# Designing a minibinder for a Kurthia UspA domain

The target is a UspA domain-containing protein from Kurthia.

Target sequence: MYEKIMVCVDGTEMSYKLFEQAIVVAGRYDSDVYLVRIIDMRAIPYMKSYAAMTFDQMTEDAYKKCQEVVASYKAKSDTPERYDRVNIIVEAGSPRKLITPKIAKEINPGLIICGARSPKKGAERFVGNVTMHILNTAKCDVLVVHPDL

Starting binder sequence: DLAAALAFASKGMSPELTTKLIAKVKSGELSRAEFYQIVLIFSLPSDMTEEELEKKERENPPEVAAVAREIYDGRQKVEAEDDEDDDEDEQ

Predicted complex (target, then binder):
Amino acid sequence: MYEKIMVCVDGTEMSYKLFEQAIVVAGRYDSDVYLVRIIDMRAIPYMKSYAAMTFDQMTEDAYKKCQEVVASYKAKSDTPERYDRVNIIVEAGSPRKLITPKIAKEINPGLIICGARSPKKGAERFVGNVTMHILNTAKCDVLVVHPDL
Amino acid sequence: DLAAALAFASKGMSPELTTKLIAKVKSGELSRAEFYQIVLIFSLPSDMTEEELEKKERENPPEVAAVAREIYDGRQKVEAEDDEDDDEDEQ
């Protein structure tokens, strides 16, 4: 069960707690983990001006950051070999166009891990547009994690 | 000034990219607004709520707040357009 786990992060420090949870689940099911980082470029067409930084430079930097995060977790782990089965995927664009229609289609994961959070303590949970789209379009189990708990 | 902008900027990017962008701001090749665009695209939650945006607007300099609002508004427009496309079914 869960041969392949896909975890979606947005680059915030909070979102890497989702990766931490993905490693816990992978330890139970002996899974390959796909750490997916989307650089959210949805707003670019609507901005007054845009820096001349290419998608390649952004994806390269995000990939390096993901490598650093994985290495940091590996260095502190009692089971560092678990991290040899982590695959990093970085894409820039629209999350709803990339996550399920492209990346999940190619990986064919048994589980997708994504996040939800409360805007403030005691408030009802917030499931945003990205997570809702994953829930509506995924062809596998989806685990929604609350990293702020 | 630039020092305050640089202290704000470091959170979501590698030191290598941060150093390159800082040099471009100092040389004038990159405006401060463009620098904030890059930083905030890297660091803002994809599912940011308006309450979270309003907090960032209160806690940050006006020029940072303006860019964060611009990103939020652009994302809301894309999502509204995508929802309309999904719902449209002309008979």
């Amino acid at each position: 069960m869960y041969e392949k786990i896909m975890v979606c992060v947005d680059g915030t420090e909070m979102s890497y707690k989702l990766f931490e949870q993905a490693i816990v689940v992978a330890g139970r099911y002996d899974s390959d983990v796909y750490l997916v980082r989307i650089i959210d470029m949805r707003a670019i067409p609507y901005m007054k001006s845009y820096a001349a930084m290419t998608f390649d430079q952004m994806t390269e930097d995000a990939y390096k950051k993901c490598q650093e995060v994985v290495a940091s977790y590996k260095a502190k782990s009692d089971t560092p070999e678990r991290y040899d089965r982590v695959n990093i995927i970085v894409e820039a664009g629209s999350p709803r166009k990339l996550i399920t229609p492209k990346i999940a289609k190619e990986i064919n994961p048994g589980l997708i891990i994504c996040g939800a959070r409360s805007p403030k303590k005691g408030a009802e949970r917030f499931v945003g547009n990205v997570t809702m789209h994953i829930l509506n379009t995924a062809k596998c189990d989806v685990l929604v994690v609350h990293p702020d708990l | 000034d630039l020092a305050a902008a640089l202290a704000f900027a470091s959170k979501g990017m590698s030191p290598e990219l941060t150093t390159k962008l800082i040099a471009k701001v100092k040389s004038g090749e990159l405006s401060r607004a463009e620098f904030y665009q890059i930083v905030l695209i890297f660091s803002l939650p994809s599912d940011m709520t308006e309450e979270e945006l309003e907090k960032k607007e209160r806690e940050n300099p006006p020029e940072v707040a303006a860019v964060a609002r611009e990103i939020y508004d652009g994302r809301q427009k894309v999502e509204a357009e995508d929802d309309e496309d999904d719902d449209e079914d002309e008979q």

Every structure and binding outcome here is a computational prediction, not a measurement.

## 1. Positions 38 and 43

Q: In the binder's helix 3, Ile38 rests against target Ala51 and Met53, while Ser43 grazes target Thr12. What happens on changing isoleucine 38 to valine and serine 43 to valine?

A: The variant ranks far worse than the start, with no reliable binding arrangement. Shortening residue 38 may loosen its packing, or branching at 43 may crowd the helix; the pair cannot be separated.

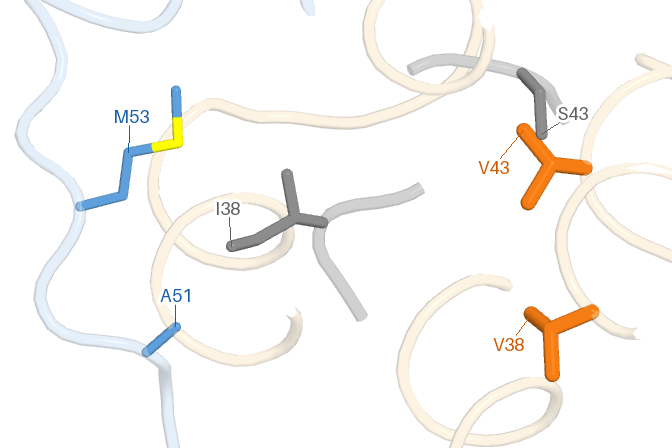
Isoleucine 38 and serine 43 to valine, overlaid on the earlier pose, with old side chains gray, new ones orange, and target Ala51 and Met53 blue. The close-ups each come from a single predicted structure, whose polar contacts are dashed; the text goes by what most predictions agree on, which may be fewer bonds.

## 2. Positions 34 and 47

Q: Binder Glu34, in helix 3, touches target Ala51. The binder's loop residue Asp47 hydrogen-bonds to target Arg117 and the backbone of Asn129, Val130 and Thr131. What about glutamate 34 to arginine with aspartate 47 to asparagine?

A: Predicted binding is reduced. Arg34 adds a bond to target Ala51's backbone, but Asn47 bonds only to target Val130 and Thr131. That stretch begins a helix, whose exposed backbone NH groups probably prefer a carboxylate to a neutral amide.

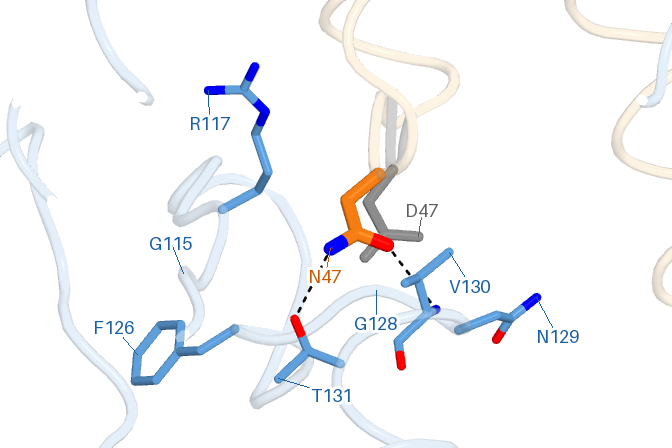
Aspartate 47 to asparagine, with target Arg117 and Gly128 through Thr131.

## 3. Positions 47 and 79

Q: Binder Asp47 caps that target helix, and Glu79, in helix 5, forms salt bridges with target Arg42 and Arg96. How does aspartate 47 to methionine fare with glutamate 79 to lysine?

A: The predicted loss is large, and no trustworthy complex emerges. Methionine is a poor substitute for a hydrogen-bonding carboxylate, and lysine would face positive charges, so either could be responsible.

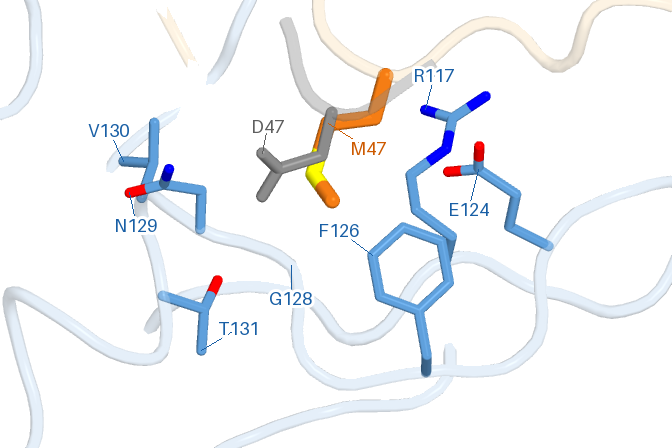
Aspartate 47 to methionine, with target Arg117, Asn129, Val130 and Thr131.

## 4. Positions 34 and 81

Q: Binder Glu34 meets target Ala51, and Glu81, in helix 5, hydrogen-bonds to target Tyr46. What follows from glutamate 34 to aspartate and glutamate 81 to tyrosine?

A: The pair is predicted to be tolerated, without displacing the starting design. Asp34 still reaches target Ala51, while Tyr81 finds no stable partner. The bond from position 81 appears dispensable.

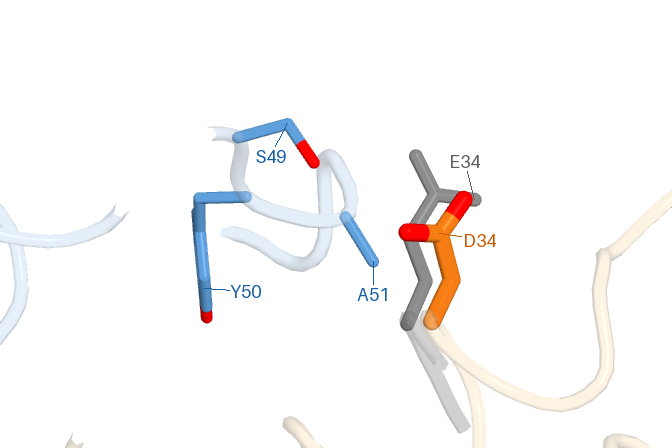
Glutamate 34 to aspartate, with target Ser49, Tyr50 and Ala51.

## 5. Positions 11 and 78

Q: Binder Lys11, in helix 1, brushes target Glu13, and Val78, in helix 5, lies against target Arg42 and Tyr46. What do lysine 11 to histidine and valine 78 to glutamate do?

A: Predicted binding is essentially unchanged, and neither is kept. His11 makes no lasting contact. Glu78 leaves target Tyr46 but still meets Arg42 and bonds to the backbone of Ala43, perhaps an even trade.

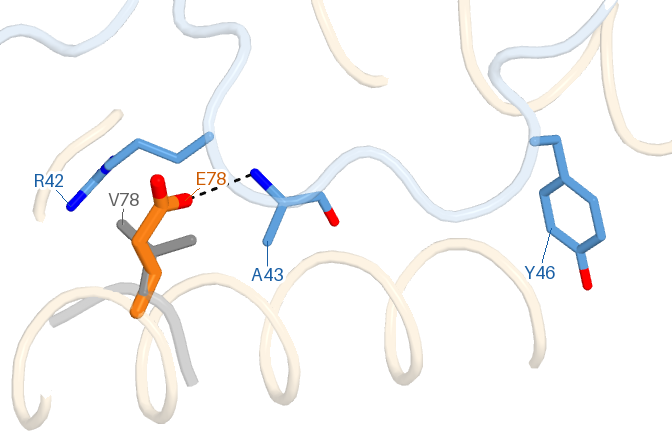
Valine 78 to glutamate, with target Arg42, Ala43 and Tyr46.

## 6. Positions 52 and 79

Q: Binder Glu52, in helix 4, pairs with target Arg117, as Glu79 does with target Arg42 and Arg96. Where do glutamate 52 to valine and glutamate 79 to methionine lead?

A: This variant ranks worse. Val52 loses touch with the target, and Met79 retains only packing against target Asn129. Neutral side chains cannot form the salt bridges, which likely explains the drop.

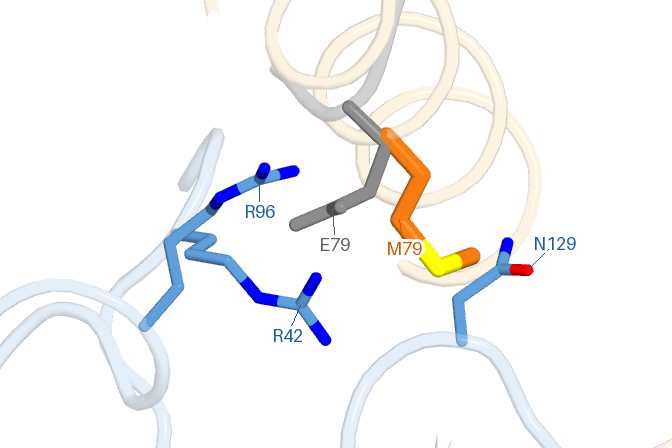
Glutamate 79 to methionine, with target Arg42, Arg96 and Asn129.

## 7. Positions 14 and 49

Q: In the binder's loops, Ser14 hydrogen-bonds to target Asp61, and Thr49 leans on target Phe126. What comes of serine 14 to threonine and threonine 49 to serine?

A: Predicted binding is improved, and this becomes the working design. Thr14 keeps the hydrogen bonding and adds packing against target Asp61, Lys64 and Lys65, while Ser49 still meets target Phe126. Threonine's extra methyl plausibly fills space without sacrificing the hydroxyl, though neither substitution is tested alone.

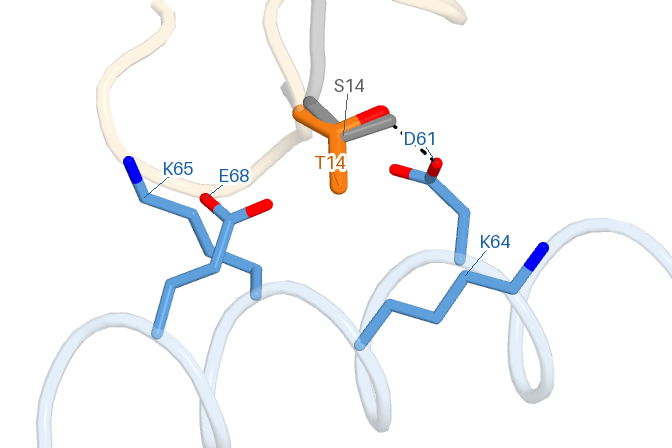
Serine 14 to threonine, with target Asp61, Lys64 and Lys65.

## 8. Positions 42 and 75

Q: Binder Phe42, in helix 3, sits against target Met58 and bonds through its backbone to target Arg37. Arg75, in helix 5, forms a salt bridge with target Asp40, close to target Arg42. What is the effect of phenylalanine 42 to histidine and arginine 75 to glutamine?

A: The pair is predicted to be severely damaging. His42 still touches target Met58 but loses the Arg37 bond, and Gln75 hydrogen-bonds to target Asp40 without a charge. Relieving repulsion from target Arg42 apparently does not compensate for these losses.

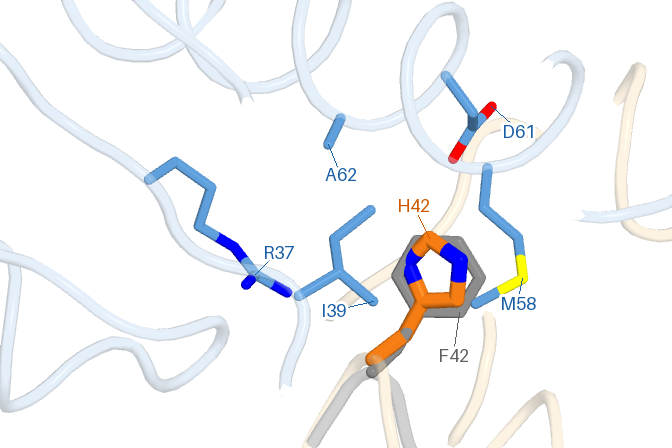
Phenylalanine 42 to histidine, with target Arg37, Met58 and Asp61.

## 9. Positions 12 and 79

Q: Binder Gly12, in helix 1, uses its backbone to bond to target Gly11 and Arg37, while Glu79 bridges target Arg42 and Arg96. What about glycine 12 to histidine with glutamate 79 to histidine?

A: The result is a predicted loss, and the binder shifts. His12 only skims target Asp61 and Lys65; His79 bonds to target Asn129 but forms no salt bridge. Glycine may permit a close approach that a ring obstructs, and the missing charge may also matter.

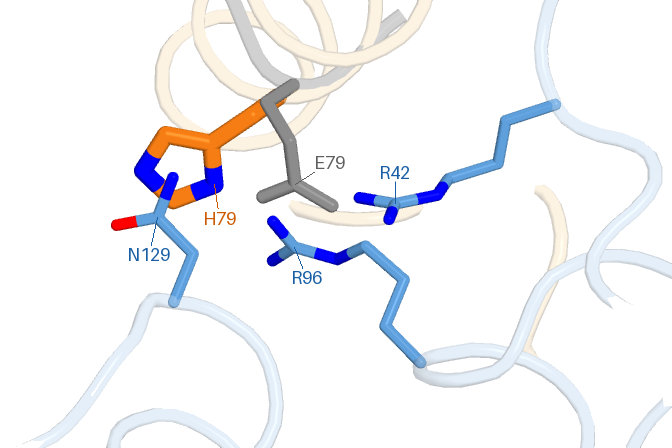
Glutamate 79 to histidine, with target Arg42, Arg96 and Asn129.

## 10. Positions 41 and 75

Q: Binder Ile41, in helix 3, nestles among target Ile44, Tyr50 and Met58, and Arg75 pairs with target Asp40. How do isoleucine 41 to tyrosine and arginine 75 to glutamate rank?

A: Far worse than the working design, with no dependable placement. Tyrosine may be too large for this hydrophobic site, and glutamate would put a negative charge beside target Asp40.

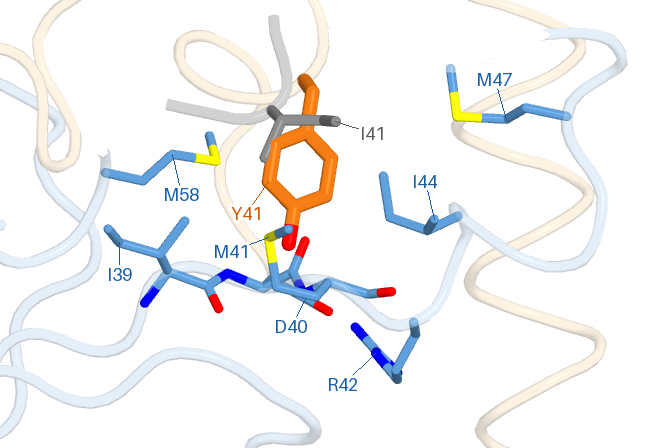
Isoleucine 41 to tyrosine, overlaid on the earlier pose, with target Ile44, Met47 and Met58.

## 11. Positions 75 and 86

Q: In helix 5, binder Arg75 pairs with target Asp40, and Asp86 with target Arg96. What happens with arginine 75 to glutamate and aspartate 86 to proline?

A: Predicted binding is sharply reduced, and the docking is again uncertain. The charge reversal is shared with variant 10, making it a suspect, although proline also removes a charge and could disturb the helix.

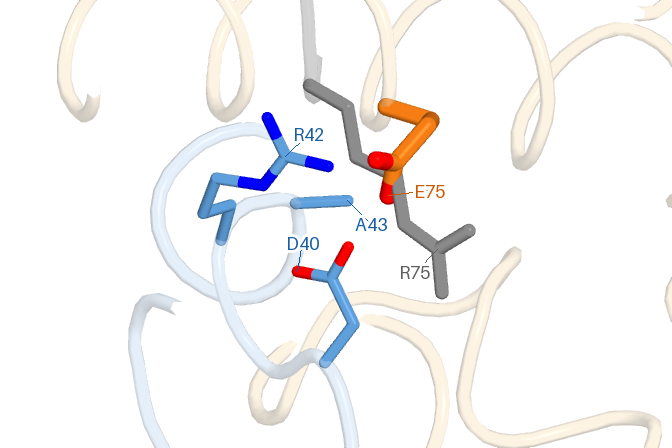
Arginine 75 to glutamate, overlaid on the earlier pose, with target Asp40, Arg42 and Ala43.

## 12. Positions 17 and 52

Q: Binder Leu17, in helix 2, contacts target Met53 and Asp61, and Glu52 pairs with target Arg117. What do leucine 17 to arginine and glutamate 52 to leucine bring?

A: They bring a large predicted loss. Arg17 touches target Gln57 and Asp61 but leaves Met53 and gains no salt bridge, while Leu52 disengages. Giving up both hydrophobic packing and a charge pair probably accounts for it.

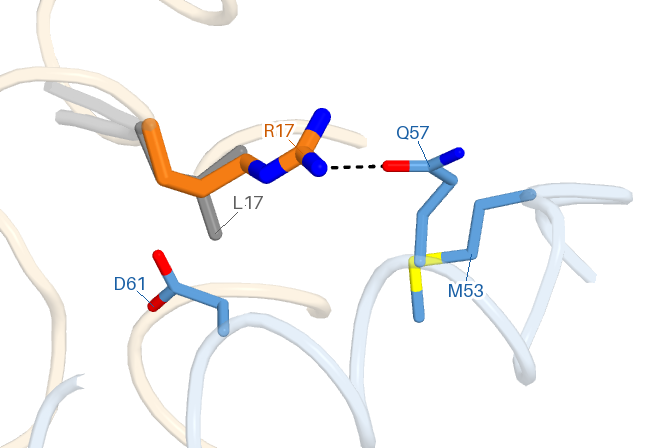
Leucine 17 to arginine, with target Met53, Gln57 and Asp61.

## 13. Positions 41 and 74

Q: Binder Ile41 occupies its hydrophobic site, and Gly74, in helix 5, lightly touches target Arg42, Ala43 and Tyr46. What follows from isoleucine 41 to methionine and glycine 74 to serine?

A: Modest as they look, together they are predicted to be very damaging, leaving no credible complex. Position 41 may need isoleucine's branched shape, or position 74 may lack room for a side chain.

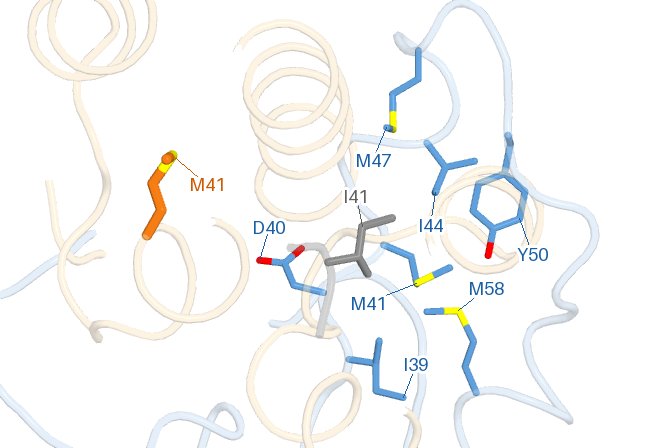
Isoleucine 41 to methionine, overlaid on the earlier pose, with target Ile44, Tyr50 and Met58.

## 14. Positions 11 and 37

Q: Binder Lys11 now forms a salt bridge with target Glu13. Gln37, in helix 3, touches target Met47 and bonds to the backbone of target Ser49. What about lysine 11 to alanine and glutamine 37 to alanine?

A: Both are predicted to be tolerated together, and the working design stays. Ala11 settles against target Thr12 and Glu13, while Ala37 hardly reaches its former partners. Neither long side chain seems essential, though new packing elsewhere may compensate.

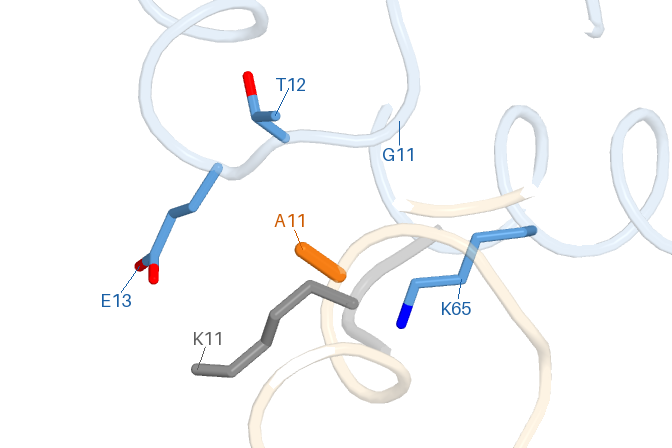
Lysine 11 to alanine, with target Thr12 and Glu13.

## 15. Positions 45 and 74

Q: The binder's loop residue Pro45 lies against target Thr12 and Arg117, and Gly74 skims target Arg42, Ala43 and Tyr46. How do proline 45 to arginine and glycine 74 to isoleucine fare?

A: The variant ranks far worse and has no convincing bound structure. Arginine could loosen the loop and repel target Arg117, while isoleucine could crowd position 74, as suspected for serine.

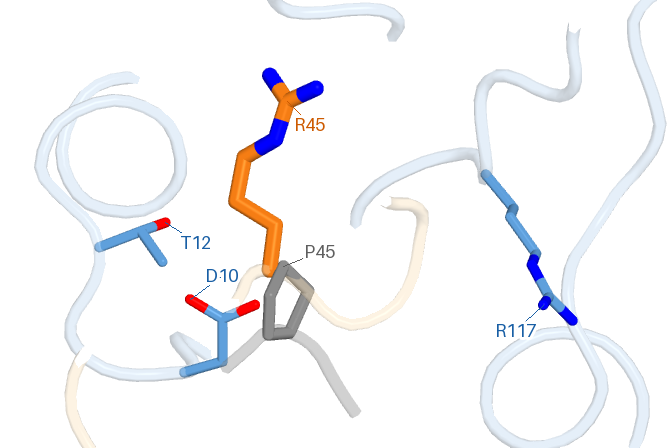
Proline 45 to arginine, with target Asp10, Thr12 and Arg117.

## 16. Positions 42 and 75

Q: Binder Phe42 contacts target Met58 and Arg37, and Arg75 engages target Asp40. What results from phenylalanine 42 to asparagine and arginine 75 to glycine?

A: Predicted binding is greatly reduced, and the binder moves. Asn42 bonds to target Arg37 but no longer packs against Met58, and Gly75 holds nothing. As in variant 8, a more polar residue 42 accompanies the lost salt bridge, so either may be the cause.

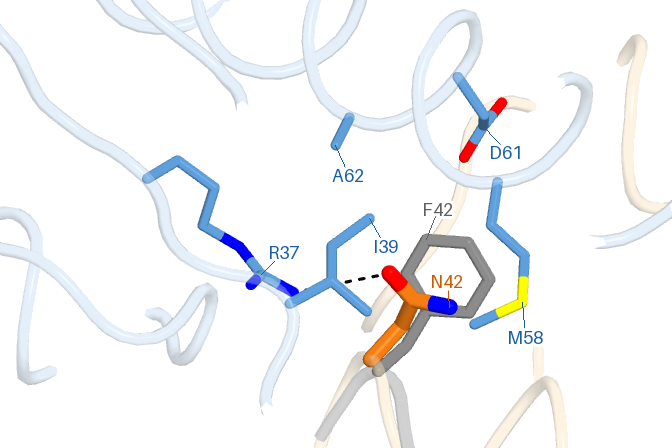
Phenylalanine 42 to asparagine, with target Arg37, Ile39 and Met58.

## 17. Positions 34 and 42

Q: Binder Glu34 touches target Ala51, and Phe42 meets target Met58 and Arg37. What comes of glutamate 34 to glutamine and phenylalanine 42 to methionine?

A: The pair is predicted to be advantageous and joins Thr14 and Ser49 in the working design. Gln34 keeps its packing and adds a hydrogen bond to the backbone of target Ser49, while Met42 preserves phenylalanine's contacts. An amide that can donate a bond, or a more adaptable hydrophobic side chain, could explain the gain.

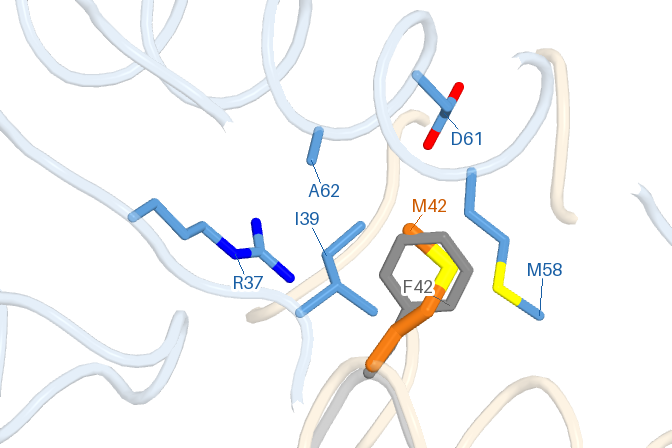
Phenylalanine 42 to methionine, with target Arg37, Ile39 and Met58.

## 18. Positions 75 and 77

Q: In helix 5, binder Arg75 binds target Asp40, and Lys77 rests on target Tyr46. What is the effect of arginine 75 to leucine and lysine 77 to arginine?

A: A steep predicted loss follows. Arg77 keeps the tyrosine contact, whereas Leu75 touches target Arg42 and Ala43 but abandons Asp40. Binder Gln34 also loses its contacts. Since every variant lacking Arg75 ranks far worse, its salt bridge is the likeliest explanation.

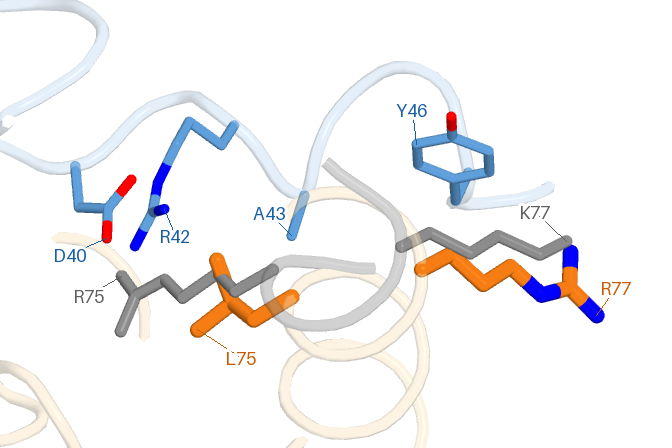
Arginine 75 to leucine and lysine 77 to arginine, with target Asp40, Arg42, Ala43 and Tyr46.

## 19. Positions 34 and 38

Q: In helix 3, binder Gln34 contacts target Ser49 and Ala51, and Ile38 lies against target Met53. Where do glutamine 34 to methionine and isoleucine 38 to proline lead?

A: The variant ranks far worse, without a reliable binding mode. Proline probably distorts a helix carrying several interface residues, and methionine cannot supply glutamine's hydrogen bond.

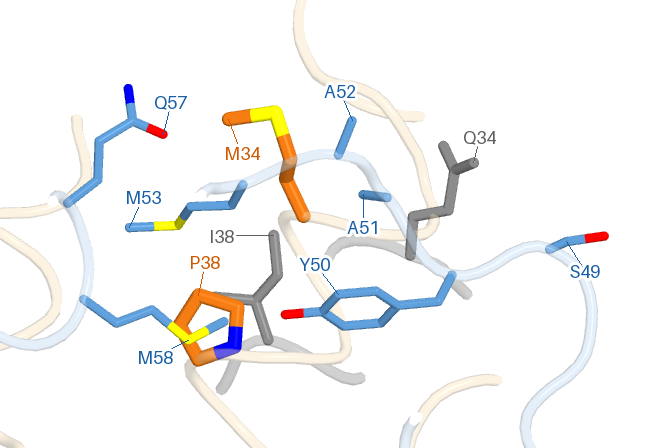
Glutamine 34 to methionine and isoleucine 38 to proline, overlaid on the earlier pose, with target Ser49, Ala51 and Met53.

## What the predictions favor

The best design is variant 17, carrying Thr14, Gln34, Met42 and Ser49. It ranks far better than the start, and its interface is confidently predicted.

Final binder sequence: DLAAALAFASKGMTPELTTKLIAKVKSGELSRAQFYQIVLIMSLPSDMSEEELEKKERENPPEVAAVAREIYDGRQKVEAEDDEDDDEDEQ

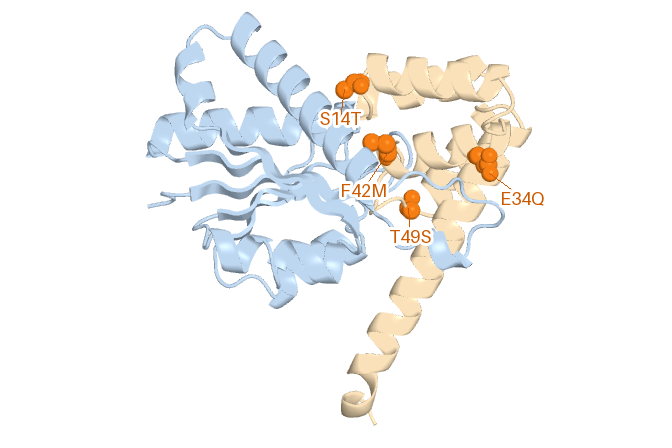
The final complex, with the target pale blue, the binder pale orange, and side chains that differ from the start as orange spheres.

Because substitutions come in pairs, preferences at single positions are inferences. The predictions favor matched charges, most consistently binder Arg75 against target Asp40. They also favor binder Asp47 at the target helix beginning near Asn129, binder Glu52 by target Arg117, and binder Glu79 between target Arg42 and Arg96.

The target's hydrophobic patch of Ile44, Met47, Tyr50, Met53 and Met58 appears to want well-fitted nonpolar partners: binder Leu17, Ile38, Ile41 and Met42. Binder Thr14 and Gln34 combine hydrogen bonding with packing, while positions 11, 37, 78 and 81 seem more forgiving.

The predictions argue against neutralizing or reversing the key charges, making the hydrophobic contacts polar, reshaping Ile38 or Ile41, adding side chains at Gly12 or Gly74, replacing Pro45, or putting proline into helix 3.